A two-helix minibinder and its variants against a DUF1579 protein

The starting design was a 64-residue minibinder that laid two helices against a DUF1579 domain-containing protein from Rhodanobacteraceae. Nothing was measured in the lab: structures and outcomes alike were computed.

Target sequence: MFKHLPWSFAFAGMLSIAGALAAEAGPQPPPEMAALYPRVGTWKVLMRTGPSESLPKGGVDNGVMVMKKGPSGFSIVQEFTSHGTSGDVVGQSYAWWDAKAKAYKSVWCDNMQGCVDFVTVVKGNSWTVELDGESNGKKVHTTIRATMSADRNRIEEEVANAYDGGPMHVETVSYYTRIPDSGAARETHAQ

Starting binder sequence: MSTYEYQQYLFQYNRAKNVLRGARAKLAEQRRTGEATDEEVRDTEEEIASLEKAIAKLERILAQ

Along the binder's first helix, Tyr4 rested on the target strand at Leu131 to Gly133, Phe11 covered target Met112 and Gln113, and Arg15 formed a salt bridge with target Glu171. The second helix followed the target loop from Glu53 to Lys57. Each trial was compared with its parent, the best design up to that point.

In the first trial, the E5H variant showed better predicted binding. Binder Glu5 had lain against target Gly133 and Glu134, whereas histidine reached Leu131, Asp132 and Val140 and hydrogen-bonded to Thr142. Removing a negative charge beside an acidic strand may also have helped. E5H was carried forward.

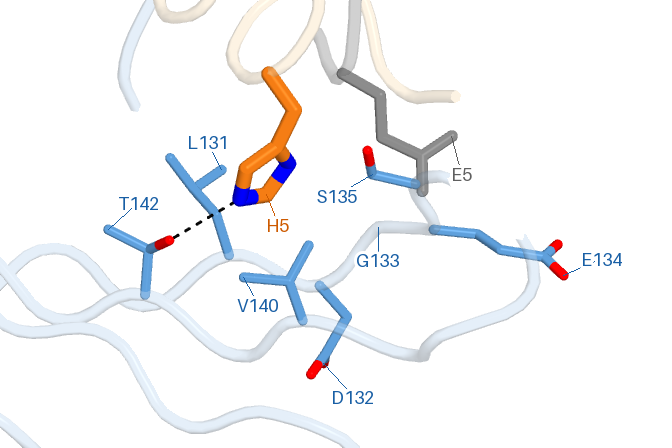
E5H, with the old side chain in gray, the new in orange, and target Leu131 to Ser135, Val140 and Thr142 in blue. The close-ups each come from a single predicted structure, whose polar contacts are dashed; only those that persist from model to model count as bonds in the text.

Under E47D, the modelled affinity hardly moved. The shorter aspartate still touched target Pro56 and preserved the salt bridge to target Lys57, so either acid seemed adequate. The parent kept Glu47.

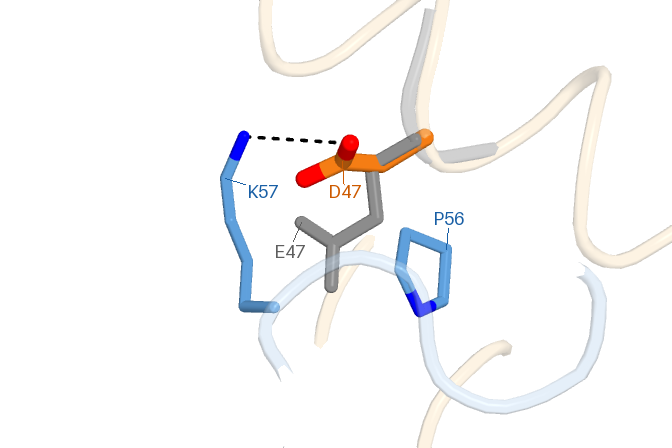
E47D beside target Pro56 and Lys57.

Predicted affinity after Q8F stood above that of the parent. Binder Gln8 had only grazed target Gln113 and Glu171, but phenylalanine settled against Val140, Asn161 and Tyr163. Its ring probably buried a partly nonpolar surface that glutamine had left unused. Q8F joined the parent.

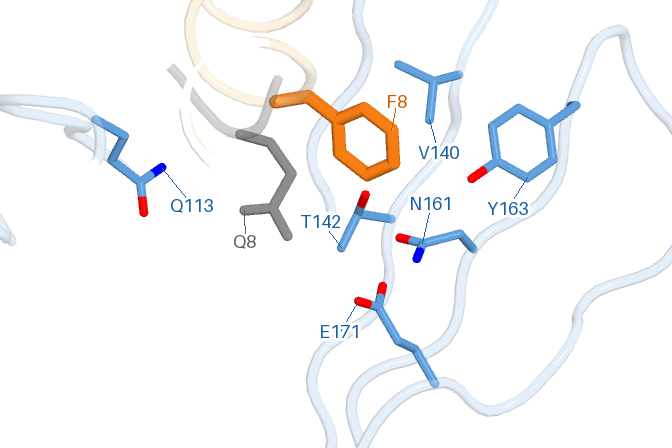
Q8F among target Gln113, Val140, Asn161, Tyr163 and Glu171.

The double mutant S50A/L58Y was classed as affinity-enhancing in the prediction. Binder position 50 stayed at the fringe of the interface. Binder Leu58 had scarcely reached target Ser54, while tyrosine lay against Glu53 and Ser54, hydrogen-bonding to the former and to the backbone of the latter. These contacts suggest a firmer hold on the loop, although neither mutation was tested alone. Both were carried forward.

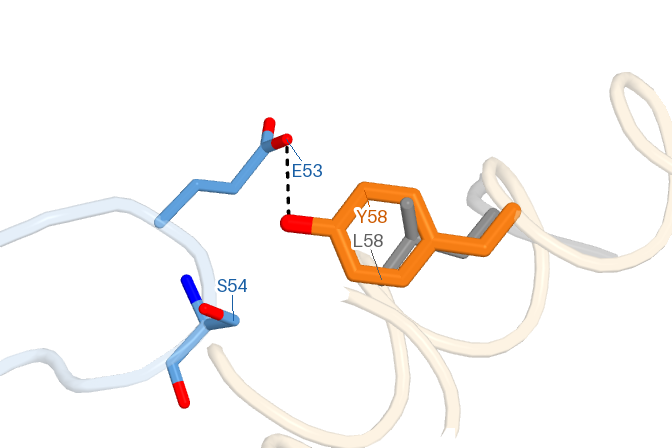
L58Y beside target Glu53 and Ser54.

The computed binding outcome for L10A, compared with this new parent, was a wash. Alanine gave up most of leucine's contact with target Gln113, which apparently contributed little. The parent retained Leu10.

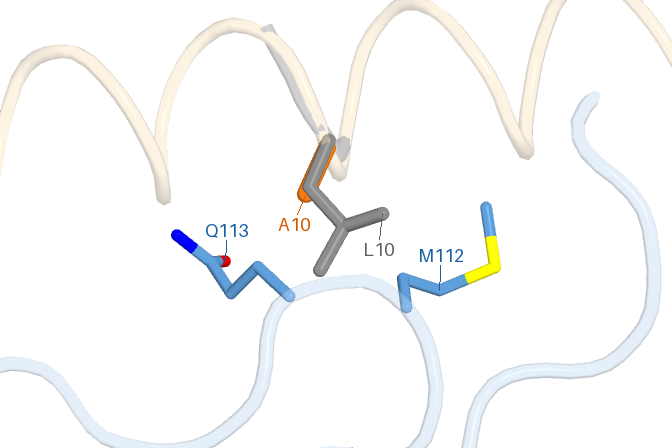
L10A near target Met112 and Gln113.

Introduced together, Y4L/V19M severely compromised the predicted affinity. Binder Tyr4 had spanned target Leu131 to Gly133, Val140 and Thr142, with a hydrogen bond to Thr142. Leucine, lacking both ring and hydroxyl, held only Asp132. At binder position 19, methionine kept valine's contact with target Leu55 and added Thr85. Losing the tyrosine is a plausible cause, but the paired trial could not establish it. Neither mutation was kept.

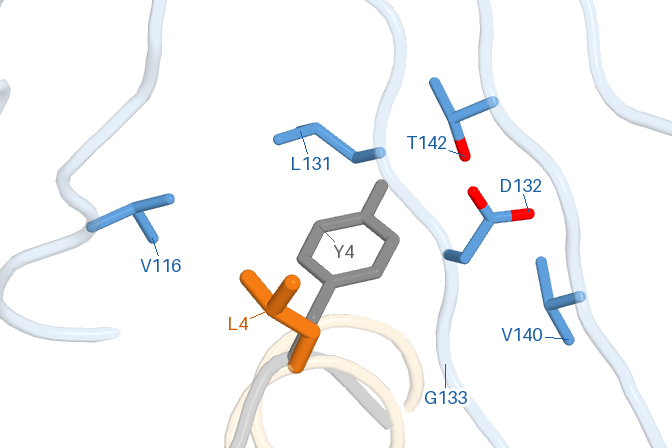
Y4L with target Leu131 to Gly133, Val140 and Thr142.

The F8S/N18L variant showed far poorer predicted binding. Serine left the target's Val140, Asn161 and Tyr163 patch and hydrogen-bonded to Gln113. Leucine could not reproduce the hydrogen bond from binder Asn18 to the backbone of target Ser86, and it leaned on target Met112 instead. The binder also shifted as a whole, perhaps because both attachments were lost at once. The pair was discarded.

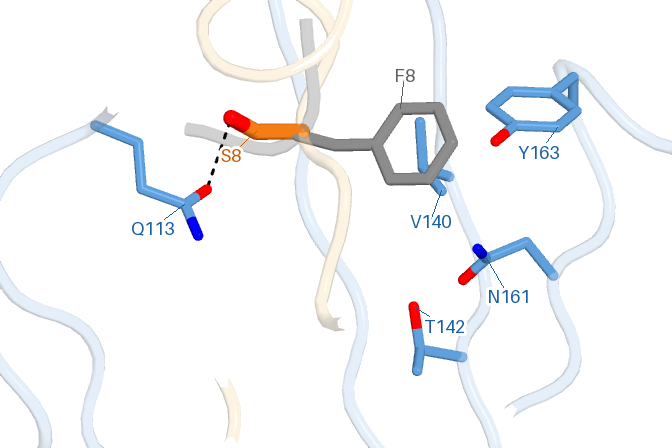
F8S with target Gln113, Val140, Asn161 and Tyr163.

Under L51Y, the modelled affinity moved sharply downward. Binder Leu51 had nestled against target Ser54 and Pro56, while tyrosine retained only Pro56. Binder Arg15 also lost its hydrogen bond to target Ser52, and binder Glu47 its contact with target Pro56. The bulkier ring may have disturbed the fit of the whole loop. Leucine stayed.

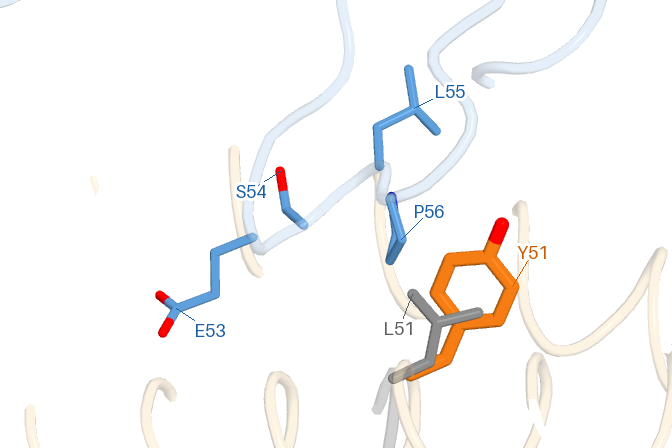
L51Y beside target Glu53 to Pro56.

Predicted affinity after Y9M stood about level with that of the parent. Binder Tyr9 had merely brushed target Tyr163, and methionine found no lasting contact, so there was presumably little to lose. The mutation was not adopted.

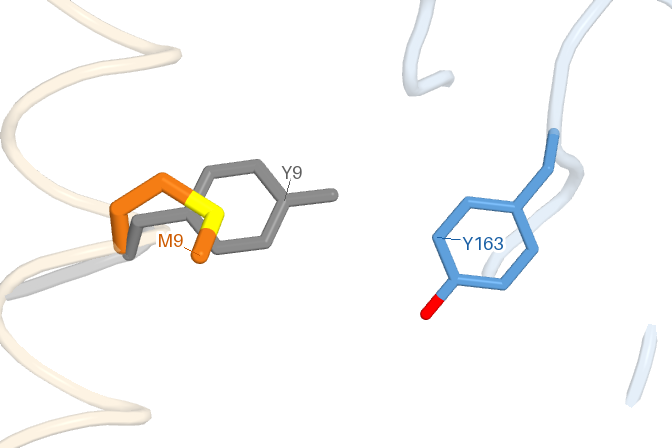
Y9M near target Tyr163.

The F8H mutant was classed as affinity-neutral in the prediction. Histidine lost phenylalanine's contact with target Asn161 but stayed against Val140 and Tyr163, adding a hydrogen bond to the latter. A flat ring, even a polar one, therefore seemed to suit this patch. The parent kept Phe8.

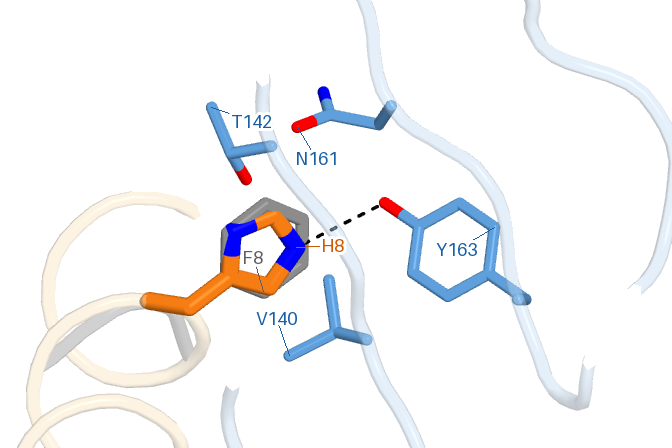
F8H with target Val140, Thr142, Asn161 and Tyr163.

For T44Y, the computed binding outcome was neither a gain nor a loss. Threonine and tyrosine alike only skimmed target Lys57, so the extra size built no new interface. The parent was unchanged.

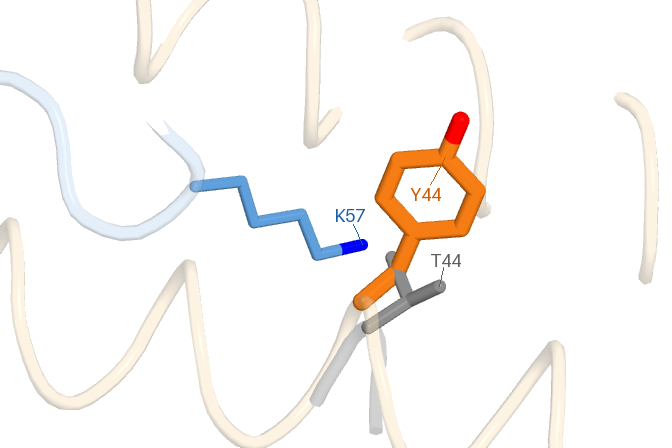
T44Y near target Lys57.

Introduced into the binder, N14H conserved the expected affinity. Like asparagine, histidine rested on target Met112 and hydrogen-bonded to its backbone, apparently filling the same role. New contacts elsewhere, including a salt bridge from binder Lys57 to target Asp164, brought no clear benefit. Asparagine remained.

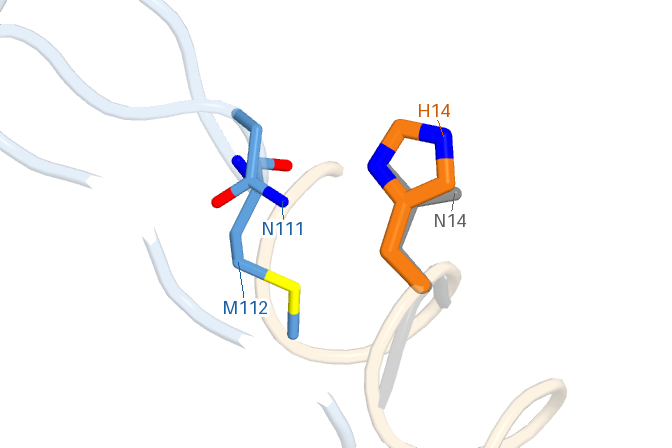
N14H beside target Asn111 and Met112.

The M1R variant showed essentially unchanged predicted binding. Binder Met1 had touched target Ser135, whereas arginine hardly engaged Glu134 or Ser135. Chain ends are often mobile, which may have made this contact cheap to lose. M1R was set aside.

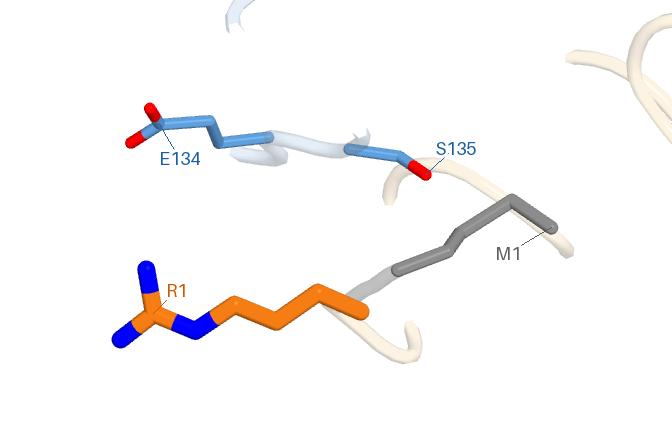
M1R near target Glu134 and Ser135.

Under Q64T, the modelled affinity held about steady. Threonine dropped glutamine's hydrogen bonds to target Ser135 and Asn136. Such bonds at an exposed terminus compete with water and probably added little. The parent kept Gln64.

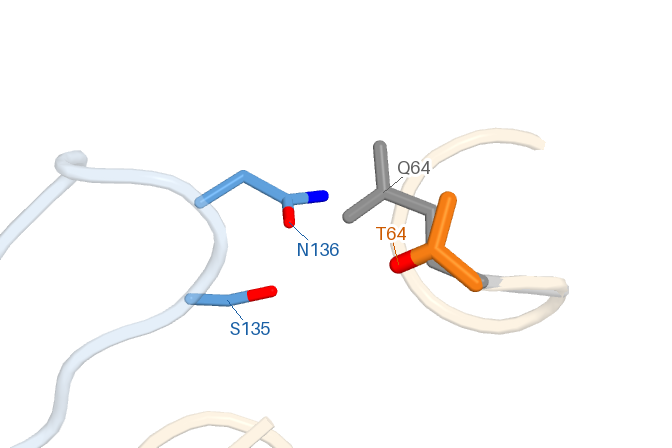
Q64T near target Ser135 and Asn136.

Predicted affinity after S2G stood close to the parent's. Glycine lost the hydrogen bonds between binder Ser2 and the backbone of target Glu134, and binder Met1 came away from target Ser135. Again, terminal contacts appeared dispensable. S2G was not retained.

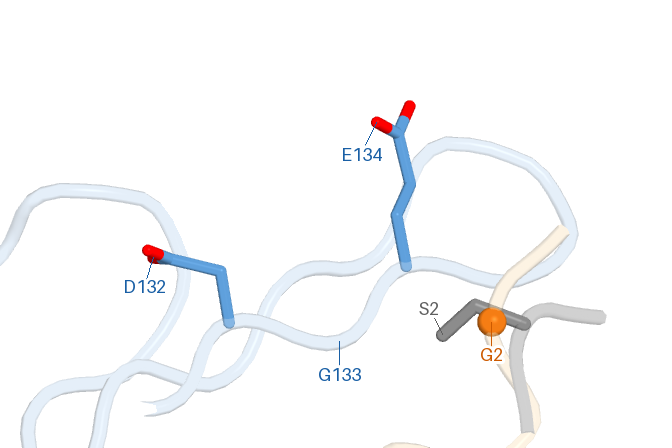
S2G beside target Asp132 to Glu134.

The prediction placed Q7N in the affinity-neutral class. Binder Gln7 had hydrogen-bonded to the backbone of target Cys115. The shorter amide bonded to the backbone of target Gln113 instead and still touched Val116, seemingly an even trade. Glutamine stayed.

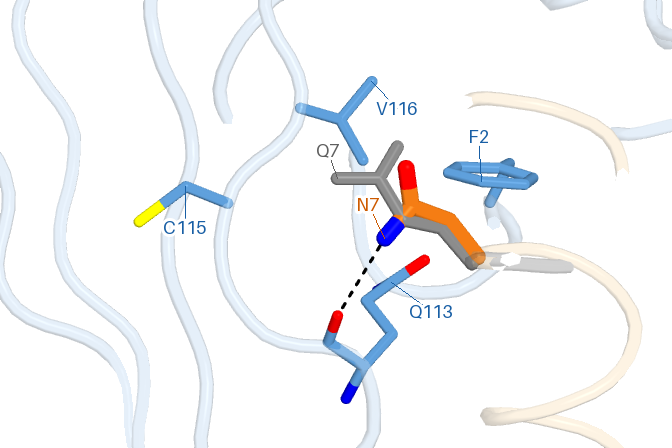
Q7N with target Gln113, Cys115 and Val116.

The computed binding outcome for L51K/Y58F, against the parent, was a large loss. Lysine kept leucine's contact with target Pro56 but not with Ser54. Phenylalanine still lay on target Glu53 and Ser54, without tyrosine's hydrogen bonds. Farther along, the salt bridge from binder Asp43 to target Lys57 disappeared. A charge in place of snug nonpolar packing, the missing hydroxyl, or both could have been responsible. The pair was rejected.

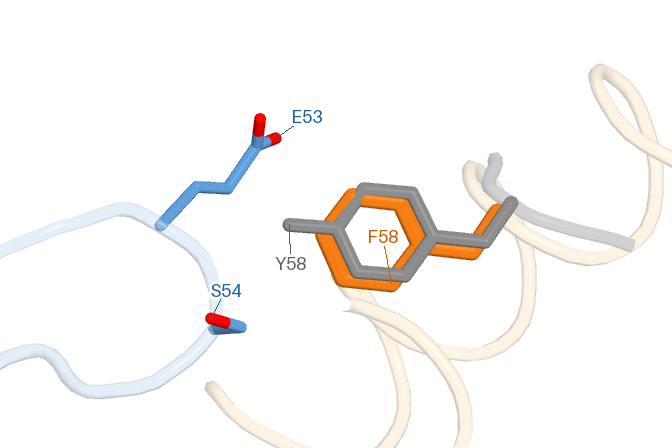
Y58F beside target Glu53 and Ser54.

The best design overall carried E5H/Q8F/S50A/L58Y. It was predicted to bind far better than the start, with a confidently modelled interface.

Final binder sequence: MSTYHYQFYLFQYNRAKNVLRGARAKLAEQRRTGEATDEEVRDTEEEIAALEKAIAKYERILAQ

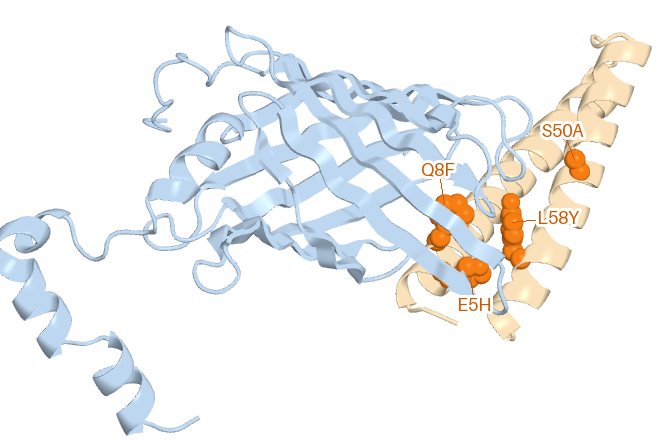
The final complex, with the target in pale blue, the binder in pale orange and the side chains that differ from the start as orange spheres.

For this target, the predictions favored a binder that held both the strands and the Glu53 to Lys57 loop. Facing the strands, they favored rings on the first helix: tyrosine at position 4, histidine over glutamate at 5, and phenylalanine or histidine at 8. Facing the loop, they favored leucine at 51 and tyrosine at 58. Binder positions 7, 14 and 18 offered polar side chains to the target backbone, with similar hydrogen-bonding groups accepted at 7 and 14, and either acid served at 47. Support for binder Tyr4, Asn18 and Tyr58 came only from paired mutations, while Phe11 and Arg15 sat in the interface untested.

The clearest change to avoid was a bulky tyrosine at binder position 51. The predictions also disfavored the combinations that removed the ring at 4 or 8, or that put lysine at 51 while taking the hydroxyl from 58. The substitutions tried at the binder's termini and at positions 9, 10 and 44 made little predicted difference.